The target is a DUF3908 family protein from Bacillus, possibly a single domain of it.

Target sequence: MEEFKNYFGMYNIFNETHFYYSKLESLFDEFIKENEIKLVYSKKPFDPENAEHYFFLESGELVVVKIEGEHNTIEFSDSKIVGKKLEYSGVRKASLTITFENGREIEFNSADCNEAHEVRYVELIKNMYKTV

Starting antibody Fv, numbered sequentially along each chain: VH: QVQLVQSGAEVKKPGASVKVSCKASGYTYTGYVIHWVRQAPGQGLEWMGRIVFDNGDTKYAPRLQDRVTMTRDTSTSTVYMELSSLRSEDTAVYYCASNYGIHLYWGQGTTVTVSS VL: DVVMTQSPLSLPVTLGQPASISCKSSQSLQDSYGNNYLNWFQQRPGQSPRRLIYQAEFRAPGVPDRFSGSGSGTDFTLKISRVEAEDVGVYYCLQDFNEPFLFGQGTRLEIK

Predicted structure:
């Protein structure tokens, strides 16, 4: 959870971490146990209309949380990872495609946040490739 | 798009109180935070405090905490900042400001003049 | 309370030339994860303040890439790579690590 809180510290403008984290914390208390989380990755984490949070659990399961204003969607998947492809160039460009046994593919891209965070996202993507 | 619209200019005498409003629109959630920042003529910016809109929780700058009160009206999506025991040094433009994602929005400012 | 000190307080610059503004805090603004809680604001004459930089180094949406922030801990810098006429105004740093949030005194940027 420390790494997850740090990840969301990027919302901490005027020290408002308690606002964003508190909103997500209630979802976690109900659906996701903190000690079950292996890795978190977010697309558009600073977009309150389109944020997507990917929770890779220690069990090997994936939980995807979509924030669409006041609407939340939580999708659970127990499909196993059967392939992963990492592409990267320099310090600003990376793409990871994860293929699941049910045929689903998910792409994670260094542009998933915004251009200001591309370098940070390359490192997140490289870490995801090593961890999942 | 988030928009913050403030009440109009005010002229007050020392010892009076002033209540400035900030009407918010365009949020897709109610847990947003309204900050108040003031600027005396020719001077820098001073953070006065903030209020969390949905539960009314407040924090005030220690220099002002005895004189400032922030409230909200959930039915009109409006936040109020009241400053009591006004002094001439309280003459300033008063701004409300709020985040929506990483976008920081400001009200247009409210000029409060305190003069005898 | 954290004291925020800007330098210079007045900055005359020739159009097209770079500008650099320093902000120092009396306490570290860095958390245990390495995040720096330092923001830069621009206030053009007669306008509300506008955020330029958050967390010391990240440009706010819509801010031109000629603006960049750097620094960590207690020492921070805002740079403008090539000053344009619309850059005239006052620049403030703000710490948002701990309440009360405190601005620097401001740096007035003018075209000479």
């Amino acid at each position: 959870m420390e790494e997850f809180k740090n990840y969301f510290g990027m919302y901490n403008i005027f020290n408002e971490t308690h606002f964003y984290y508190s909103k997500l914390e209630s979802l976690f208390d109900e659906f996701i146990k903190e000690n079950e989380i292996k890795l978190v990755y977010s697309k558009k984490p600073f977009d309150p209309e389109n944020a997507e949070h990917y929770f890779f659990l220690e069990s090997g399961e994936l939980v995807v949380v979509k924030i669409e204003g006041e609407h939340n969607t939580i999708e659970f998947s127990d499909s196993k990872i059967v392939g992963k492809k990492l592409e990267y160039s320099g310090v600003r460009k990376a793409s990871l495609t994860i293929t699941f046994e049910n045929g689903r593919e998910i792409e994670f891209n260094s542009a998933d946040c915004n251009e200001a965070h591309e370098v940070r996202y390359v490192e997140l993507i490289k870490n995801m490739y090593k961890t999942v | 798009q988030v928009q913050l619209v403030q009440s109009g200019a005010e002229v007050k005498k020392p010892g009076a109180s002033v209540k400035v409003s900030c009407k918010a629109s365009g949020y897709t959630y109610t847990g947003y935070v309204i900050h108040w920042v003031r600027q005396a003529p020719g001077q820098g910016l001073e953070w006065m405090g903030r209020i969390v809109f949905d539960n009314g929780d407040t924090k005030y700058a220690p220099r002002l905490q005895d004189r400032v009160t922030m409230t909200r009206d959930t039915s009109t999506s409006t936040v109020y900042m009241e400053l009591s025991s006004l002094r001439s040094e309280d003459t300033a433009v008063y701004y409300c400001a709020s985040n929506y994602g990483i976008h920081l929005y400001w009200g247009q400012g409210t000029t409060v003049t305190v003069s005898s | 309370d954290v004291v925020m000190t800007q330098s210079p307080l007045s900055l005359p610059v020739t159009l097209g030339q770079p500008a650099s503004i320093s902000c120092k805090s009396s306490q570290s603004l860095q958390d245990s994860y390495g995040n720096n809680y330092l923001n830069w604001f621009q206030q053009r004459p007669g306008q509300s303040p506008r955020r330029l930089i958050y967390q010391a180094e990240f440009r706010a949406p819509g801010v031109p890439d000629r603006f960049s922030g750097s620094g960590s801990g207690t020492d921070f810098t805002l740079k403008i790579s090539r000053v344009e006429a619309e850059d005239v105004g006052v620049y403030y740093c703000l710490q948002d690590f701990n309440e009360p949030f405190l601005f620097g005194q401001g740096t007035r940027l003018e075209i000479k």

All structures and binding outcomes described here are computed, not measured.

With VL Y33D applied, binding to the target is presumably reduced. In the parent, here the starting design, this CDR-L1 tyrosine hydrogen-bonds to target E2 and lies against E2 and N6. The mutant cannot be placed reliably on the target, perhaps because aspartate removes the ring and brings a negative charge near E2. The parent is kept.

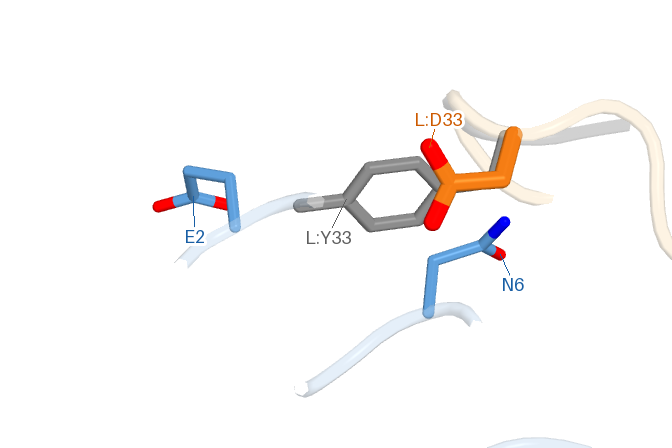
VL Y33D overlaid on the parent's pose, with the old side chain gray, the new one orange and target E2 and N6 blue. These views use one predicted model apiece and draw its polar contacts as dashes; the discussion ignores those that don't recur across predictions.

The next edit modeled is VH Y100M, and it appears to impair binding. This CDR-H3 tyrosine rests on target P48 and hydrogen-bonds to E49. Methionine offers neither a ring for the proline nor a hydroxyl for the glutamate, which may explain the mutant's uncertain pose. The edit is dropped.

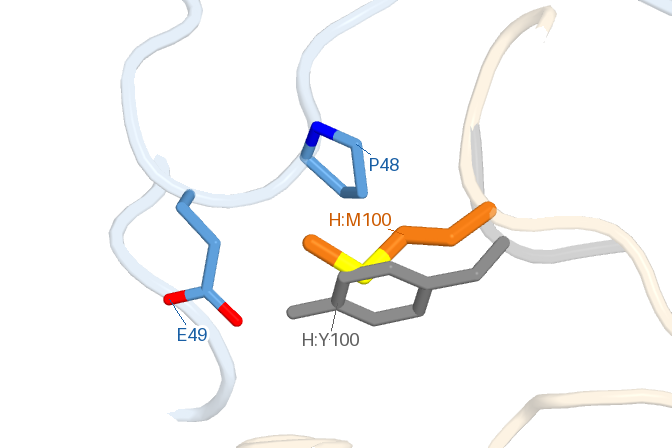
VH Y100M beside target P48 and E49.

Together, VH G31D and VL F101L are predicted to stabilize the complex greatly. VH position 31, in CDR-H1, only grazes the target, at F19 as glycine and at K23 as aspartate. In CDR-L3, leucine keeps the phenylalanine's packing against target F14 but gives up N15.

Elsewhere, VL F41 now meets target F14, and VL Y37 lies against target G9 and hydrogen-bonds to its backbone. VH N99 and VL R51 lose contact with target I13, and VL N35 loses its hydrogen bond to target N6. The smaller leucine may let F14 settle more snugly, but neither edit can be credited alone. The double mutant becomes the parent.

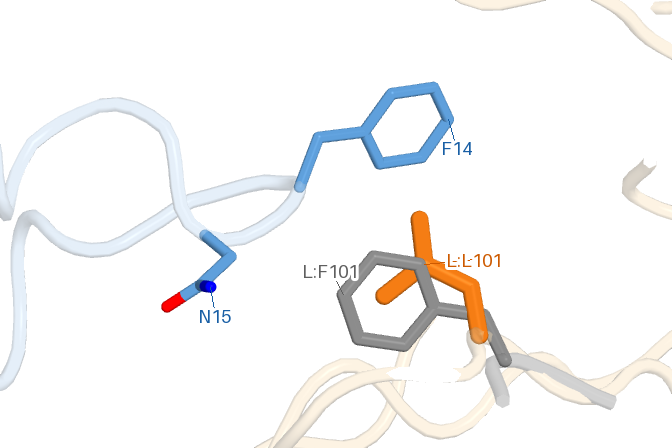
VL F101L beside target F14 and N15.

Judged against the parent, VH H103E confers improved predicted binding. Neither side chain at this CDR-H3 position makes lasting contact with the target, and VL Q55 loses a hydrogen bond to the backbone of target N12. The contacts do not explain the gain. The edit is carried forward.

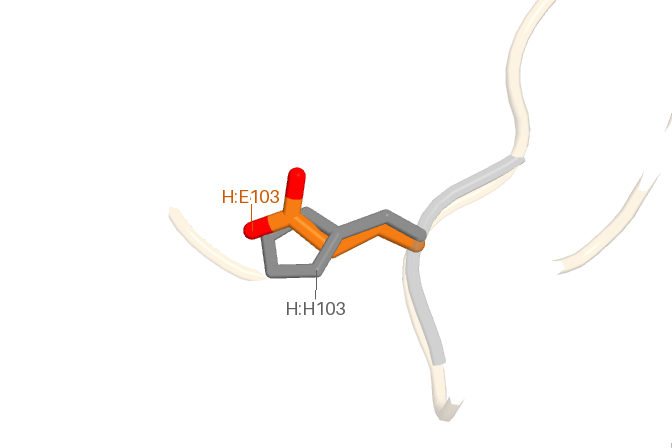
VH H103E, with no target residue near enough to be drawn.

With VL F58V, the binder is expected to bind far less tightly. The CDR-L2 phenylalanine spans target M10, A116 and H117. Valine is also hydrophobic but probably too short to cover this patch, and no dependable pose emerges. The parent stands.

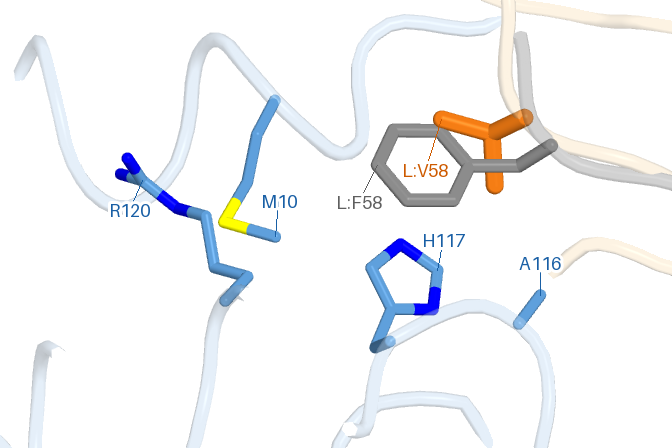
VL F58V among target M10, A116, H117 and R120.

With VL Y54R applied, predicted binding is sharply reduced. This framework tyrosine lies against target F46 and H117 and hydrogen-bonds to H117. Arginine instead forms a salt bridge with target E16 in a shifted pose. VH D31, V33 and H35 gain contacts with target S22, H18 and I13, respectively, while E16 loses its packing with VH V33 and its hydrogen bonds to VH H35 and N99. The salt bridge apparently cannot repay that disruption, and the edit is discarded.

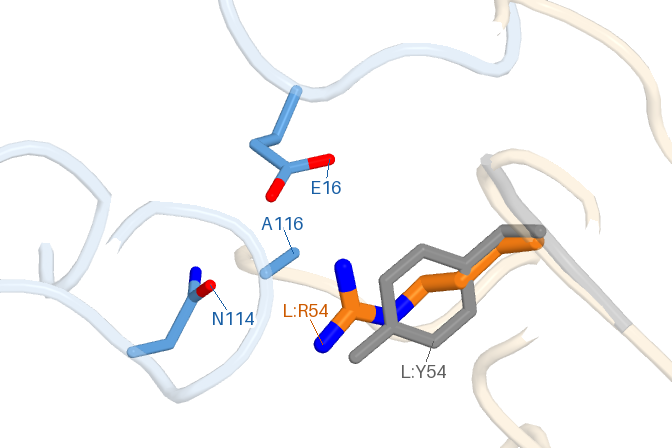
VL Y54R near target E16, N114 and A116, with the parent overlaid on the new pose.

Modeled at the same position, VL Y54D appears to impair binding severely. The mutant has no well-defined placement. As with arginine, a charged group seems a poor substitute for the ring that meets target F46 and H117, so tyrosine stays.

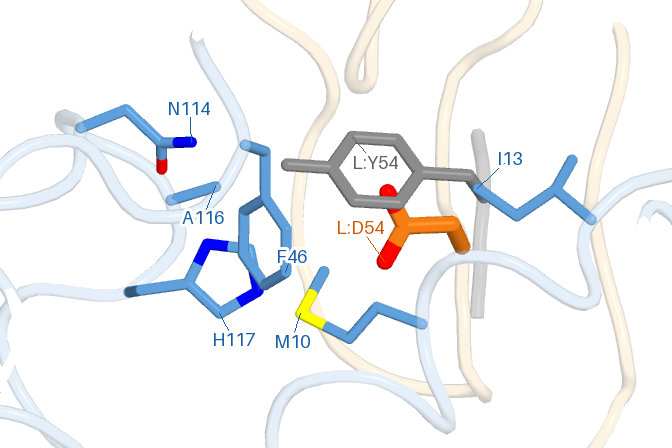
VL Y54D among target I13, F46, N114 and H117.

The computed outcome of VL Q55K is a strongly destabilized complex. The parent's CDR-L2 glutamine sits against target M10, whereas the mutant's pose is unresolved. A positive charge may be harder to accommodate beside methionine than a neutral amide. Glutamine is retained.

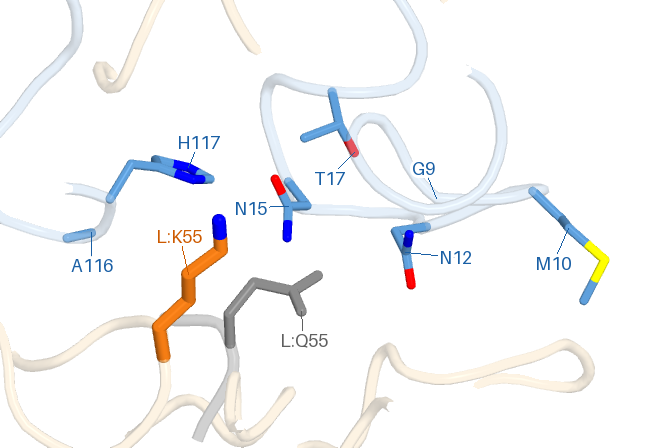
VL Q55K with nearby target residues, including G9, M10 and N12.

Relative to the parent, VL D96S confers greatly diminished binding in the model. The CDR-L3 aspartate touches target F14 and hydrogen-bonds to its backbone, while serine bonds to the I13 backbone instead. VH T28 gains target G69, but VL N35, Y54 and F58 lose target M10, F46 and A116, respectively. Aspartate plausibly holds the F14 loop in a position that suits these other contacts, and it is kept.

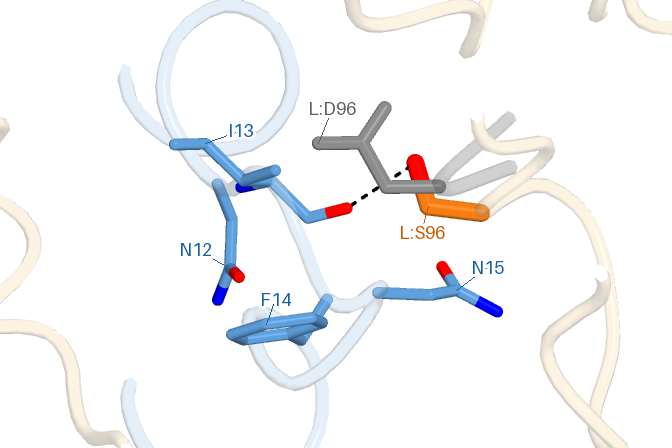
VL D96S along target N12, I13, F14 and N15.

With VH Y100L and VL R59S, the binder is predicted to bind much less tightly. Leucine lacks the ring and hydroxyl that engage target P48 and E49, while the CDR-L2 arginine only brushes target A116 in the parent. The mutant yields no trustworthy pose. Given the VH Y100M result, losing tyrosine probably contributes, although the effects cannot be separated. Neither edit is kept.

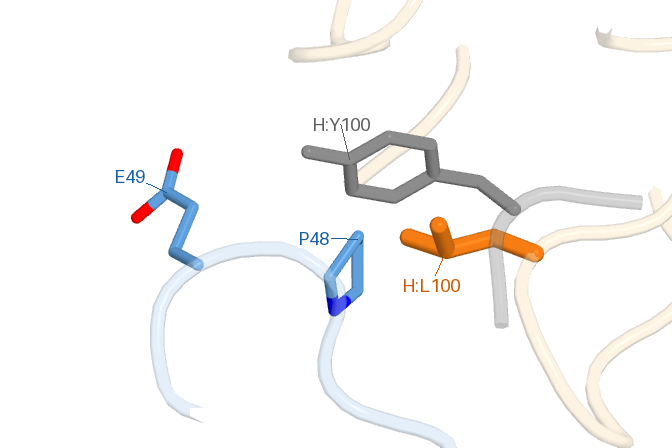
VH Y100L beside target P48 and E49.

With VL L101I applied, binding is presumably much reduced. Both isomers contact target F14. The mutant even adds hydrogen bonds from VH H35 and N99 to the backbones of target F14 and I13, respectively, and packing between VL R51 and I13. These contacts do not account for the loss, though branching nearer the backbone may fit this site poorly. Leucine remains.

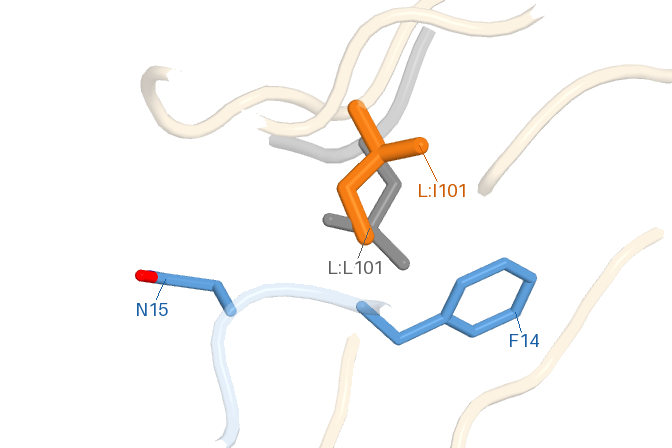
VL L101I beside target F14 and N15.

The edit modeled in this case is VH N99V, and it appears to impair binding greatly. The CDR-H3 asparagine hydrogen-bonds to target E16, whereas valine simply presses against I13, F14 and E16. VL Q55 regains its bond to the target N12 backbone. Depriving the E16 carboxylate of a polar partner likely costs more than the added contacts return, and the parent is unchanged.

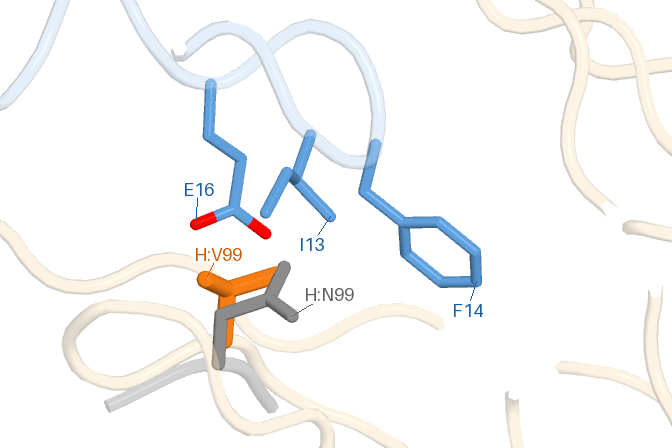
VH N99V among target I13, F14 and E16.

The predicted outcome of VH V33N is a less stable complex. This CDR-H1 valine contacts target E16 and F19, but asparagine keeps only E16. A polar amide is probably a poorer neighbor for the F19 ring, and the edit is set aside.

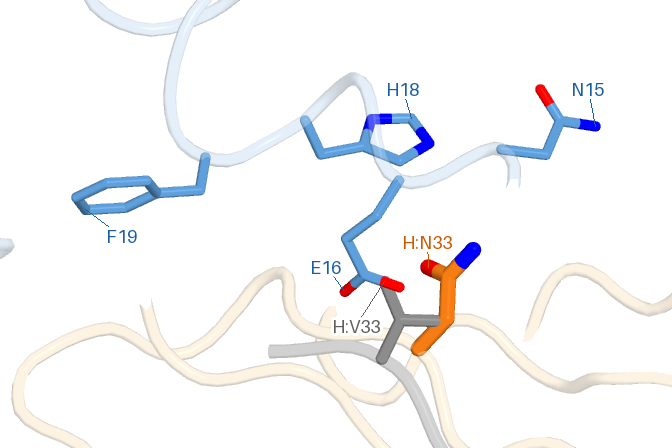
VH V33N near target N15, E16, H18 and F19.

Compared with the parent, VH Y100D confers far weaker predicted binding, and its placement is uncertain. Aspartate removes the ring from target P48 and may also repel E49, to which tyrosine donates a hydrogen bond. Tyrosine is again retained.

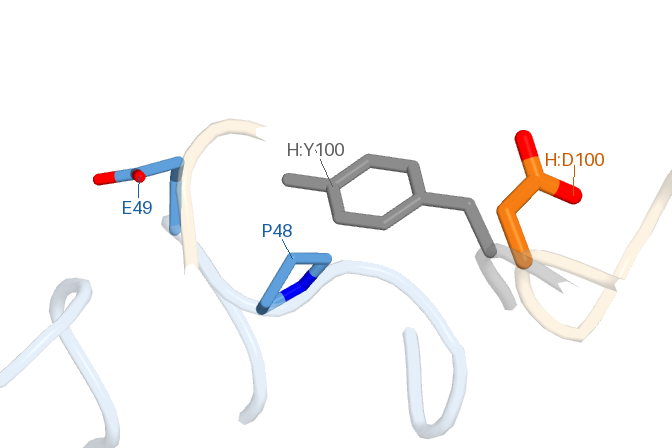
VH Y100D beside target P48 and E49.

With VH I102L, the modeled binder appears to bind more tightly. Either side chain at this CDR-H3 position nestles against target I13 and F46. In the mutant, VH N99 gains packing with target F14 and VL Y54 a hydrogen bond to target N114, while VL N35 leaves target M10. Leucine may preserve the hydrophobic contact while letting its neighbors seat better. This mutant becomes the parent.

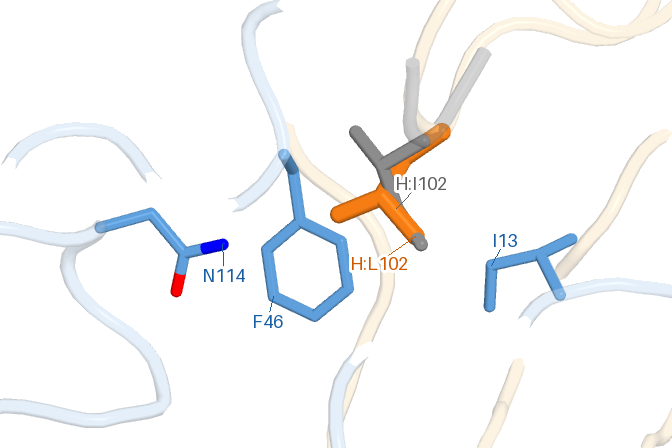
VH I102L among target I13, F46 and N114.

With VH Y29F and VL Y54Q applied, binding is expected to fall steeply. The CDR-H1 tyrosine, which contacts target F19, P48 and G69, loses only its hydroxyl. VL Y54 loses both the ring that meets target I13, F46 and H117 and the hydroxyl that bonds to N114 and H117. No reliable pose is found. The earlier VL Y54 mutants make that edit the likelier cause, without clearing VH Y29F. Both are dropped.

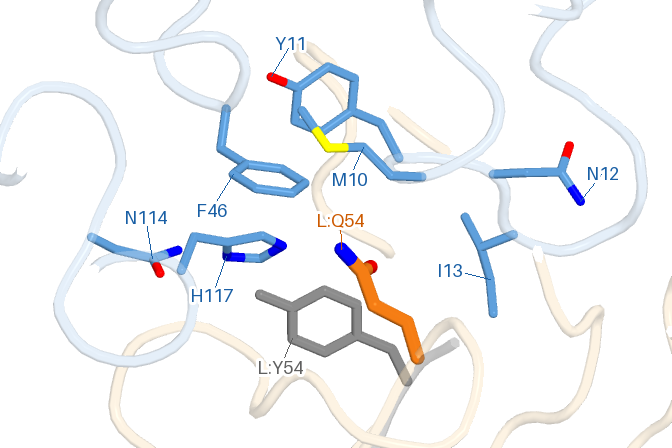
VL Y54Q with nearby target residues, including I13, F46, N114 and H117.

Modeled together, VH H35N and VL E99Q appear to impair binding severely. In CDR-H1, asparagine keeps the histidine's contact with target F14 but not its hydrogen bond to E16. In CDR-L3, glutamine stays against target N15 and adds a hydrogen bond to it. VH V52, VH N99 and VL Y54 lose contacts with target H18, F14 and N114, respectively. The missing E16 bond is a plausible cause, but the edits are not tested separately. The parent is kept.

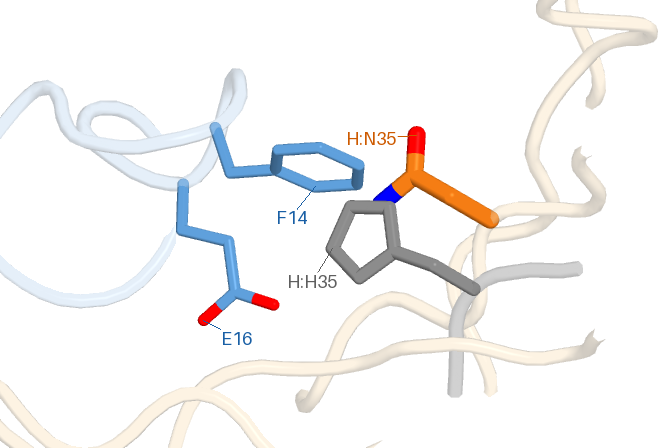
VH H35N beside target F14 and E16.

The best design overall carries VH G31D, H103E and I102L with VL F101L. It is predicted to bind far better than the starting design, and its interface is modeled with confidence.

Final sequence: VH: QVQLVQSGAEVKKPGASVKVSCKASGYTYTDYVIHWVRQAPGQGLEWMGRIVFDNGDTKYAPRLQDRVTMTRDTSTSTVYMELSSLRSEDTAVYYCASNYGLELYWGQGTTVTVSS VL: DVVMTQSPLSLPVTLGQPASISCKSSQSLQDSYGNNYLNWFQQRPGQSPRRLIYQAEFRAPGVPDRFSGSGSGTDFTLKISRVEAEDVGVYYCLQDFNEPLLFGQGTRLEIK

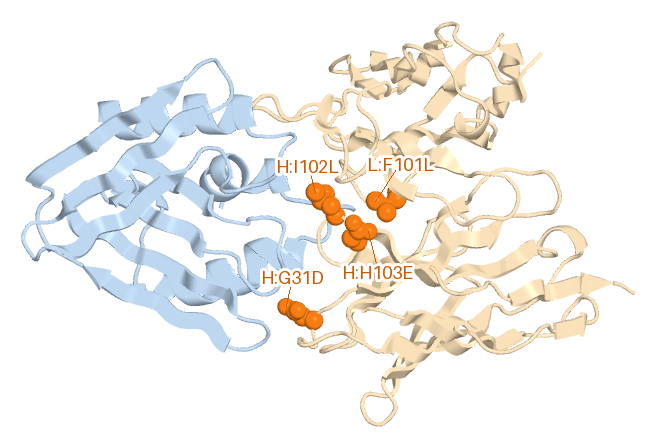
The final complex, with the target pale blue, the binder pale orange and side chains that differ from the start as orange spheres.

The predictions favor a binder that encloses the target loop from I13 to E16. Target F14 is met by hydrophobic VL F41, L94 and L101 and VH L104, with VL D96 bonding to its backbone. Target E16 appears to need hydrogen-bond donors at VH H35 and N99, with a small nonpolar residue at VH 33 alongside. Shape matters even between isomers, as leucine is favored over isoleucine at both VL 101 and VH 102.

Around this loop, the predictions favor aromatic side chains: VL Y54 against target F46 and H117, VL F58 across target M10, A116 and H117, VH Y100 at target P48 and E49, and VL Y33 along the target's N-terminal helix. Glutamate is also preferred to histidine at VH 103, despite making no steady contact. The predictions disfavor replacing those rings with aliphatic or charged groups, placing lysine at VL 55, and trading the hydrogen bonds to target E16 for extra packing or a new salt bridge.